Researcher: The target is an OsmC family protein from Luteibacter, possibly just one domain of it: MIDSKPVLIETTGGGAYQVAIAAQGPTFFADEPESVGGLATGPTPYEMLSGALGACTAMTMQMYARRKGLPVSKIQIAVAHSRDPASGRDRFDRQIYIEGPLEPDQTTRLMEIAERCPVGKTLSGGADLTSRRVDAPCGRAHEPPRDCMHEPAMLRTCEEFEATG

The starting binder is this nanobody: QVQLQESGGGLVQAGGSLRLSCAASGRTSSISIMGWYRQAPGKERELVATIANRGATKYADSVRGRFTIARDNAKNTVYLQMNSLNPEDTAVYYCNAIGLSPELRRYVKYWGQGTQVTVSS

Folding the sequences together gives this model.
Amino acid sequence: MIDSKPVLIETTGGGAYQVAIAAQGPTFFADEPESVGGLATGPTPYEMLSGALGACTAMTMQMYARRKGLPVSKIQIAVAHSRDPASGRDRFDRQIYIEGPLEPDQTTRLMEIAERCPVGKTLSGGADLTSRRVDAPCGRAHEPPRDCMHEPAMLRTCEEFEATG
Amino acid sequence: QVQLQESGGGLVQAGGSLRLSCAASGRTSSISIMGWYRQAPGKERELVATIANRGATKYADSVRGRFTIARDNAKNTVYLQMNSLNPEDTAVYYCNAIGLSPELRRYVKYWGQGTQVTVSS
């Protein structure tokens, strides 16, 4: 089993909700909006989930475009999250803008692979969630990435998709 | 490194007003929250007010409506306007900031040295 480096989250004490998040790259804050008692010092958890979906979608499309030599100059994605109060089901809607002199079939293929991004599959299929308490802080370990899980998943997605057409 | 310098404390009669200032210097671009805490003799330090970079504020219930926190982002300075002071507001007031350290790749908290506010009856 391949393990990615843990993402560390810690409450800062700066308001009711602010947390610091340490992953690859700069540390950043997450928070809640002022309307519910937060300080809006960073994205909400659902905004981060939307960001993960959108980033994976854009990166997957970009990898495919490079592999096929498609003339894409920009991909922009807006992800909206909503929840049906009756069913409780979450919905993530992706609005995708693709810039470049593409043929219609090339645009169609890009939209098709967008539906196959690895994080999208995780969200739609669900995942196993487990929890355990530990007796010491998890630490502030700062190490180079060992094995990246996302790039190989995108590569496999592109290879499988290319085999279909 | 961020350094915080408080000013504006002093002695004031009940019903009066004071304005505290806290100037941040050093690597201030990483600060997300600044605010004020206070500690009266024999009591624990308590939150008074906080303000985020984008203007969101939070106040302790005991000061709501009497105290106002404001931020001048160009000067990296926060102000606490304290009106309708009563003797229970007597305390050492501490400026606080929460920010990020690229070198440590974590959040950091900074504290000033404190400024005394004394409200006489």

How does it sit?

Modeller: All structures and binding verdicts here come from computation, not experiment. Residues are numbered sequentially along each chain, with no antibody scheme. The nanobody's CDR3 lies across target strand residues E10, A20 and F29 and neighbouring T12 and T27. In CDR1, S32 hydrogen-bonds to target Q18, while I33 joins CDR2's A52 and A56 around target L39.

Researcher: The first trial is L100R, in CDR3, where the leucine rests against target T27 and F29. What happens?

Modeller: It scores below the start, which remains the working design. The variant has no reliable placement, so I can only infer that a long, charged side chain suits the phenylalanine's nonpolar face poorly.

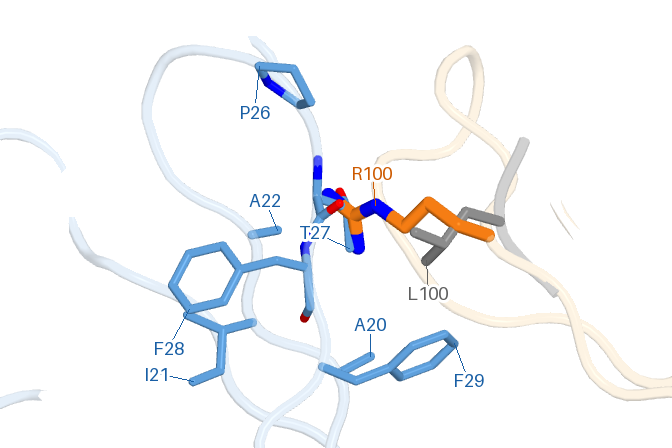
L100R laid onto the earlier pose near target T27 and F29, with the old side chain gray, the new one orange and target residues blue. Dashes in these pictures mark polar contacts in a single prediction; the discussion ignores those that don't recur across predictions.

Researcher: What about R106W? That CDR3 arginine only grazes target E10, T27 and R140.

Modeller: Predicted affinity increases greatly, and this becomes the working design. The tryptophan spreads over target L8, E10, A20, A22 and T27. Its broad ring probably buries a patch of strand that the arginine left exposed, outweighing binder R105's lost hydrogen bonds to the backbone of target A23 and G25.

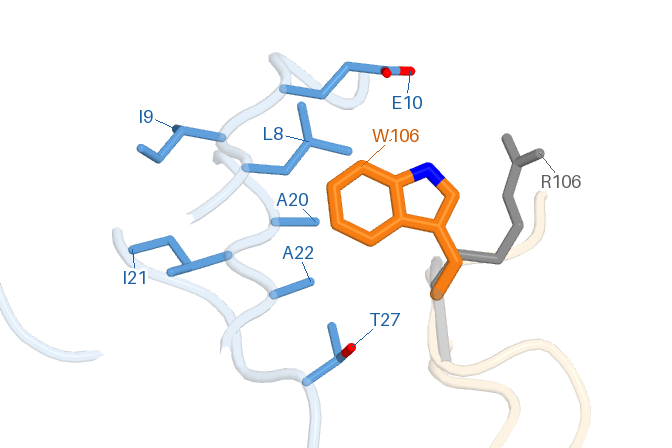
R106W beside target L8, E10, A20, A22 and T27.

Researcher: And W106D, putting aspartate on that same patch?

Modeller: That is far inferior by the score, so W106 stays. Aspartate merely brushes target T27, and binder R105 regaining its bond to target G25 does not compensate. A short acid presumably cannot cover the patch, and target E10 may repel it.

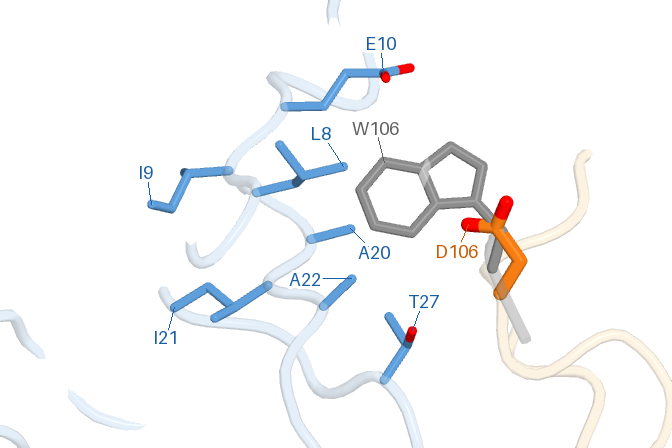
W106D beside target L8, E10, A20, A22 and T27.

Researcher: Next is A56V+K58D+G99L+Y107E. In CDR2, A56 contacts target E34 and L39, and K58 skims L39. In CDR3, G99 skims target F29, while Y107 lies on target E10, T12, A20 and F29, hydrogen-bonding to E10 and the T11 backbone.

Modeller: The set is predicted to bind much worse and is dropped. No dependable pose emerges. Trading the tyrosine for an acid beside target E10 is a plausible cause, but the swaps cannot be separated.

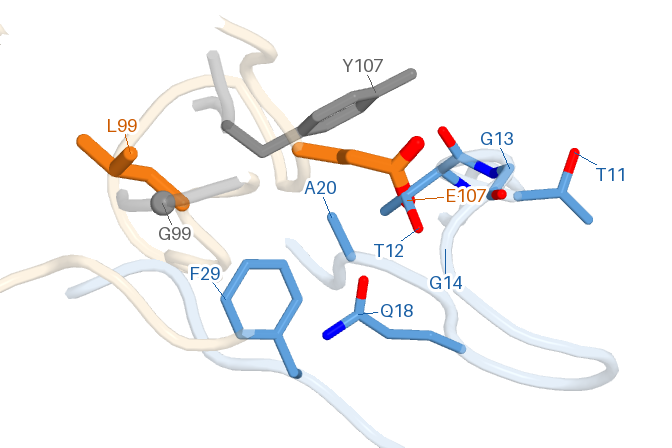
Y107E and G99L laid onto the earlier pose near target T12, A20 and F29.

Researcher: How does K109S fare? This CDR3 lysine hydrogen-bonds to the backbone of target T12.

Modeller: Predicted affinity decreases sharply, so the lysine is kept. Serine makes no lasting contact with the target. It can donate a hydrogen bond too, but probably lacks the reach.

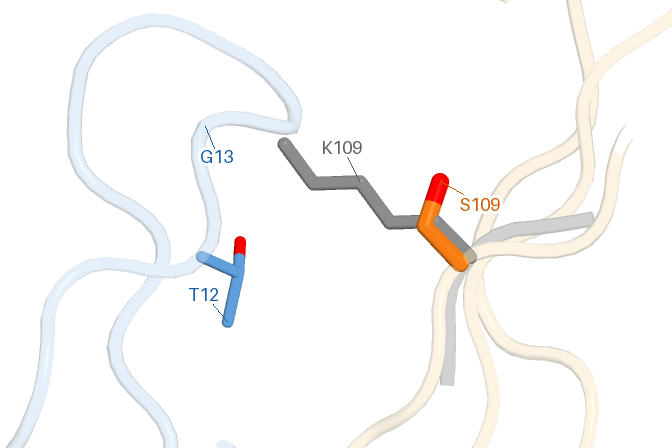
K109S near target T12 and G13.

Researcher: Take L100Y, replacing the leucine against target T27 and F29 with an aromatic ring.

Modeller: It scores far below the working design and is set aside. The tyrosine lies against target P26 and T27 but no longer F29, and binder S32 loses touch with target T41. The ring may be too bulky for the leucine's niche.

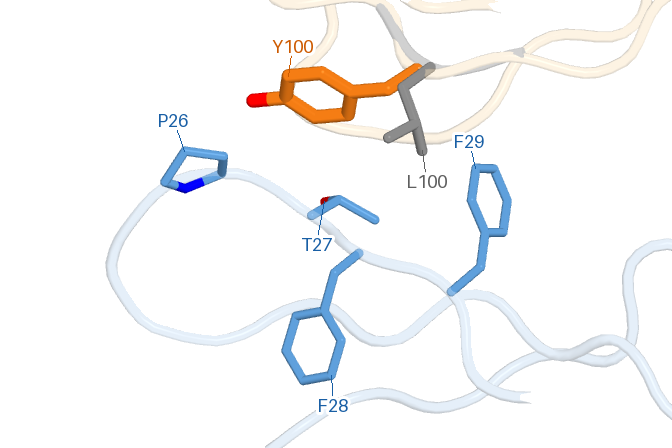
L100Y beside target P26, T27 and F29.

Researcher: What does R105N do? At this point the CDR3 arginine bonds to target T27 only through its own backbone.

Modeller: It is expected to help, and it joins W106 in the working design. Asparagine keeps that bond and adds others to target T27 and the backbone of G25 and T27. Its short amide, able to both donate and accept, seems well matched to this loop. In this model, binder W106 also reaches target H142 and E143.

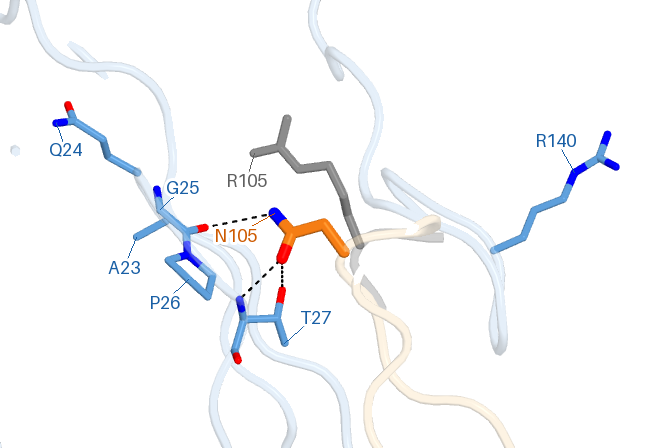
R105N beside target G25, P26 and T27.

Researcher: Now S32F+W106I+Y107L+K109R. S32 bonds to target Q18 and touches F29. W106 and Y107 cover the target's strands, and K109 contacts target T12 and H142.

Modeller: The combination is far inferior by the score and goes no further. It cannot be placed with confidence. Both rings and several hydrogen-bonding groups are replaced at once, so no single swap can take the blame.

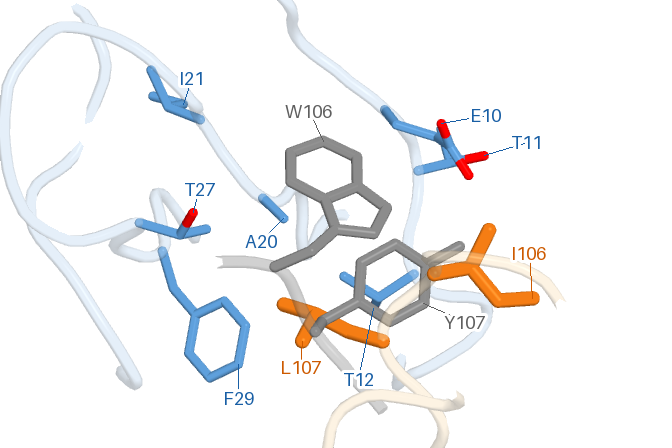
Y107L and W106I near target E10, T12, A20, T27 and F29.

Researcher: And Y107N alone? The tyrosine bonds to target E10 and lies over T12, A20 and F29.

Modeller: This is expected to hurt badly, so Y107 remains. Here one swap is enough to leave the pose uncertain. Asparagine can hydrogen-bond, but likely offers neither the length nor the flat surface to span these residues.

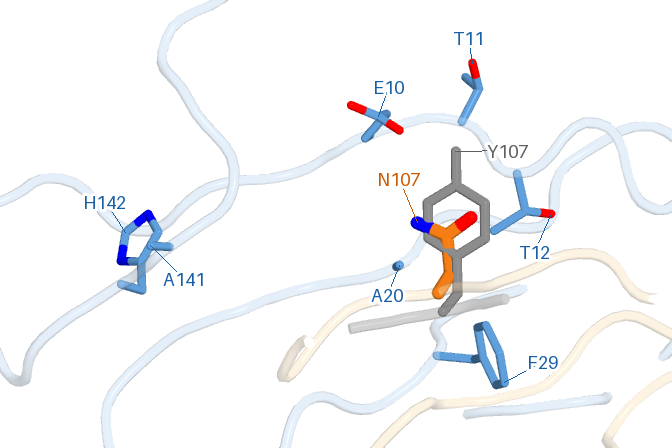
Y107N near target E10, T12, A20 and F29.

Researcher: What of N105H, where the asparagine bonds to target G25 and T27?

Modeller: Predicted affinity decreases, and N105 is retained. Histidine keeps only the bond from its own backbone to target T27, although binder W106 picks up target I21. The ring probably cannot position its polar atoms as the amide does.

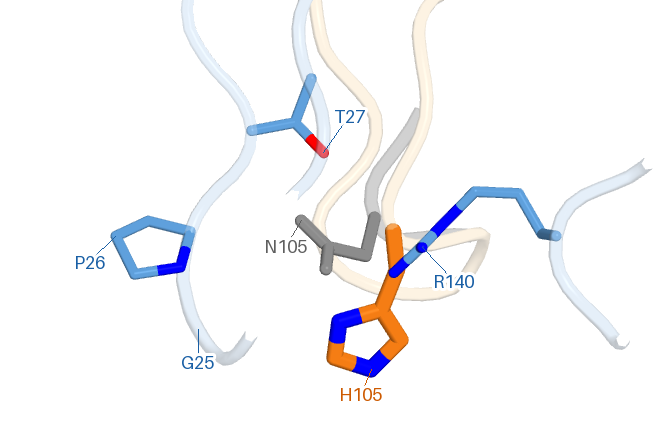
N105H beside target G25, P26 and T27.

Researcher: Consider W106S. The tryptophan covers target L8, E10, A20, A22, T27, H142 and E143, and bonds to the E143 backbone.

Modeller: It is predicted to bind far worse, leaving the working design unchanged. Serine hardly reaches even target T27. Since it is uncharged and fails much as aspartate does, lost coverage looks like the shared cause.

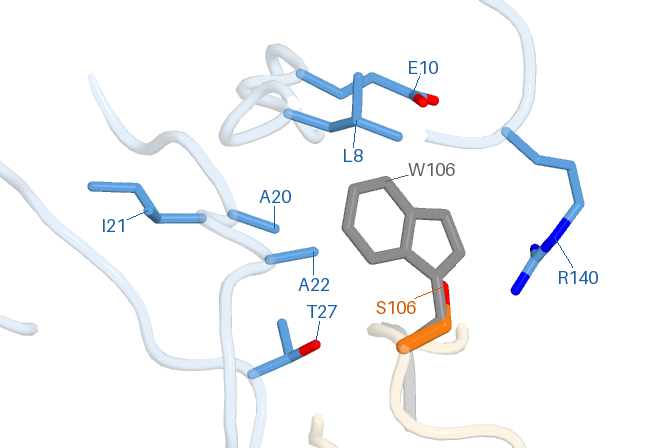
W106S beside target L8, E10, A20, A22 and T27.

Researcher: How about L100H, again at the leucine touching target T27 and F29?

Modeller: It scores well below the working design, a large drop, so leucine stays. Histidine gains a hydrogen bond to target T27 but leaves F29, and binder N105 loses some of its bonds to T27. As with tyrosine, giving up the nonpolar contact with F29 appears costly.

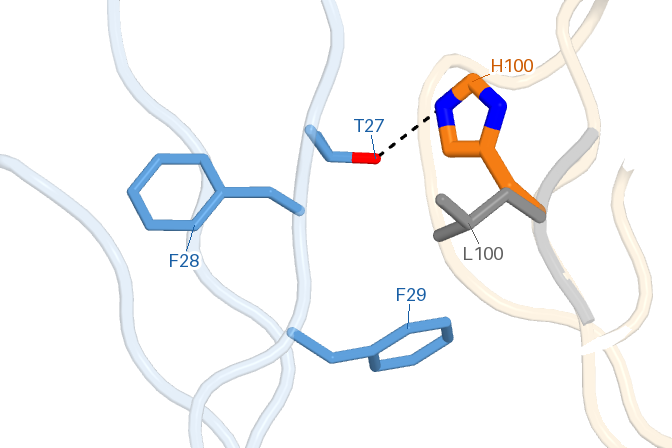
L100H beside target T27 and F29.

Researcher: Next, S32R+I33F+L104F+Y107F. S32 bonds to target Q18, and I33 sits among target G14, Q18, L39 and T41. CDR3's L104 touches target P144, and Y107 bonds to target E10.

Modeller: Predicted affinity decreases steeply, and none of these is kept. There is no trustworthy pose to inspect. Larger CDR1 side chains could crowd the interface, and phenylalanine lacks the hydroxyl for target E10, but neither explanation is isolated.

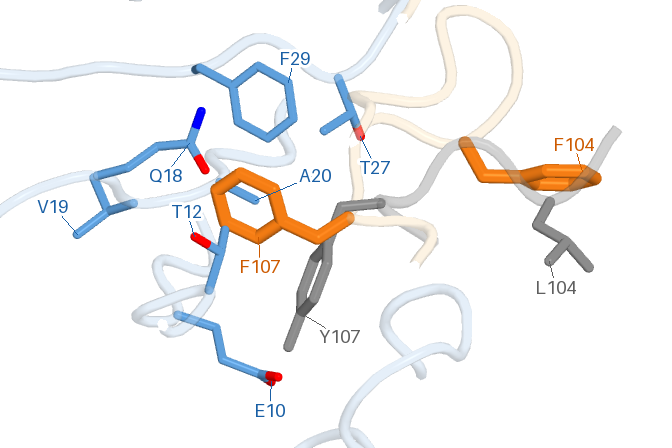
Y107F and L104F laid onto the earlier pose near target E10, T12, A20, T27 and F29.

Researcher: And K58Y+N105R+W106S+Y107F? K58 lightly touches target G15 and L39, N105 bonds to target G25 and T27, and the two rings cover the strands.

Modeller: These are far inferior by the score and are discarded. Y58 makes only glancing contacts, R105 bonds to the target A23 backbone instead, and S106 leaves its patch bare. F107 keeps the tyrosine's packing without the bond to target E10, and binder I33 loses target Q18 and T41. W106S is very costly alone, so this says little about Y107F.

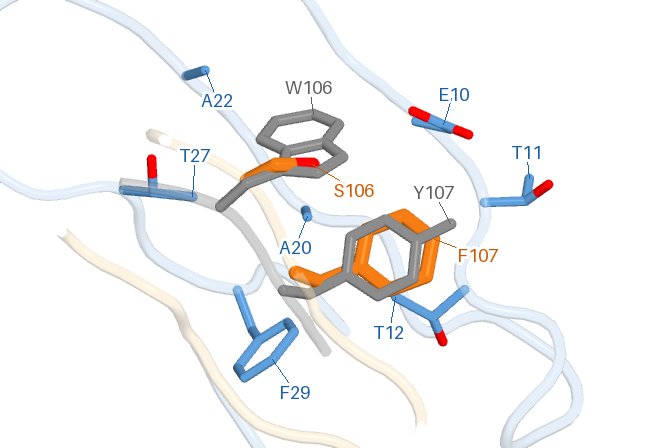
W106S and Y107F near target E10, T12, A20, A22, T27 and F29.

Researcher: What about N105S, a smaller polar residue in place of the amide bonded to target G25 and T27?

Modeller: It is expected to hurt, so asparagine stays. As with histidine, only the backbone bond to target T27 survives, and binder W106 gains target I21. With both larger and smaller residues scoring lower, the amide's particular geometry seems to matter.

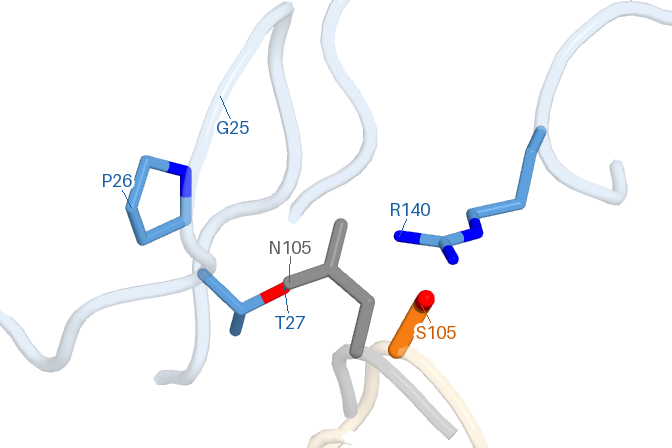
N105S beside target G25, P26 and T27.

Researcher: Then G99E, at the glycine that just skims target F29?

Modeller: The variant scores below the working design and is not adopted. Glutamate also just skims F29, so the contacts do not explain the decline.

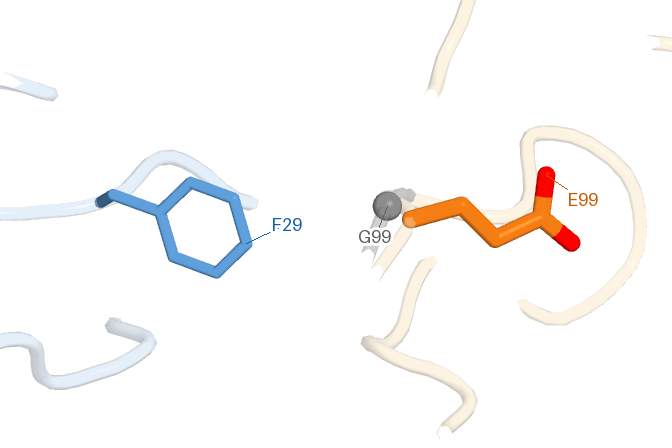
G99E near target F29.

Researcher: Take I33H+L100I+L104F+Y107E. I33 sits by target G14, Q18, L39 and T41, L100 by target T27 and F29, L104 by target P144, and Y107 across target E10, T12, A20 and F29.

Modeller: The set is predicted to bind much worse and is rejected. Its placement is unresolved. Losing the ring at 107 fits the Y107N result, but the individual effects remain unknown.

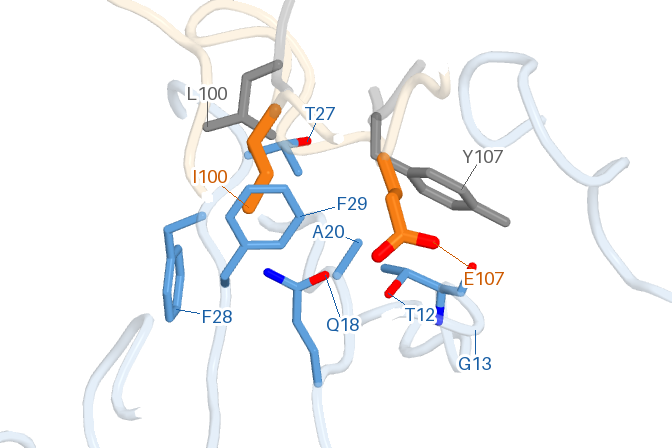
Y107E and L100I laid onto the earlier pose near target T12, A20, T27 and F29.

Researcher: And T50Q+T57H+K58L+L100I? In CDR2, T50 grazes target L39, T57 bonds through its backbone to target E34, and K58 grazes target G15 and L39. L100 rests on target T27 and F29.

Modeller: This is superior by the score and becomes the working design. Q50 hydrogen-bonds to the target G15 backbone, and L58 settles against target G15 and L39. H57 and I100 preserve their predecessors' contacts, while binder I33 loses target Q18 and binder I98 loses target T12. A closer CDR2 fit may explain the gain, though no swap earns credit alone.

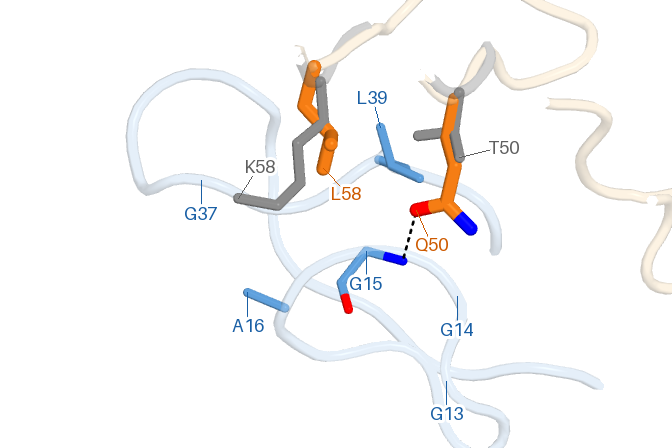
K58L and T50Q near target G15, A16 and L39.

Researcher: Which design is best overall?

Modeller: That one, carrying T50Q+T57H+K58L+L100I+R105N+R106W. It scores far above the start and has a confidently predicted interface: QVQLQESGGGLVQAGGSLRLSCAASGRTSSISIMGWYRQAPGKERELVAQIANRGAHLYADSVRGRFTIARDNAKNTVYLQMNSLNPEDTAVYYCNAIGISPELNWYVKYWGQGTQVTVSS

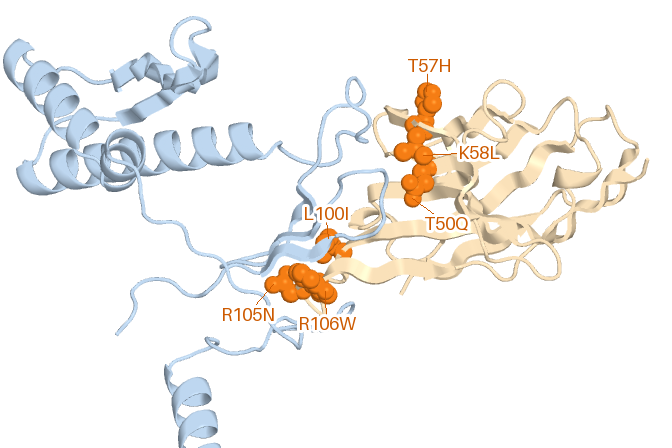
The whole final complex, with the target pale blue, the binder pale orange and side chains that differ from the start as orange spheres.

Researcher: So what does this target want from a binder?

Modeller: The predictions favor a CDR3 that covers the target's strands with large rings: tryptophan at 106 over L8, A20 and A22, and tyrosine at 107 between E10 and F29. They favor asparagine at 105 for target G25 and T27, lysine at 109 to reach the target T12 backbone, and leucine or isoleucine at 100 against target F29.

Binder S32 and I33 persist beside target Q18 and L39 respectively, though neither is varied alone. Glutamine at 50 and leucine at 58, facing target G15, have support only as part of a group.

The predictions disfavor small polar residues at 106, 107 or 109, arginine, tyrosine or histidine at 100, glutamate at 99, and any tested replacement for asparagine at 105.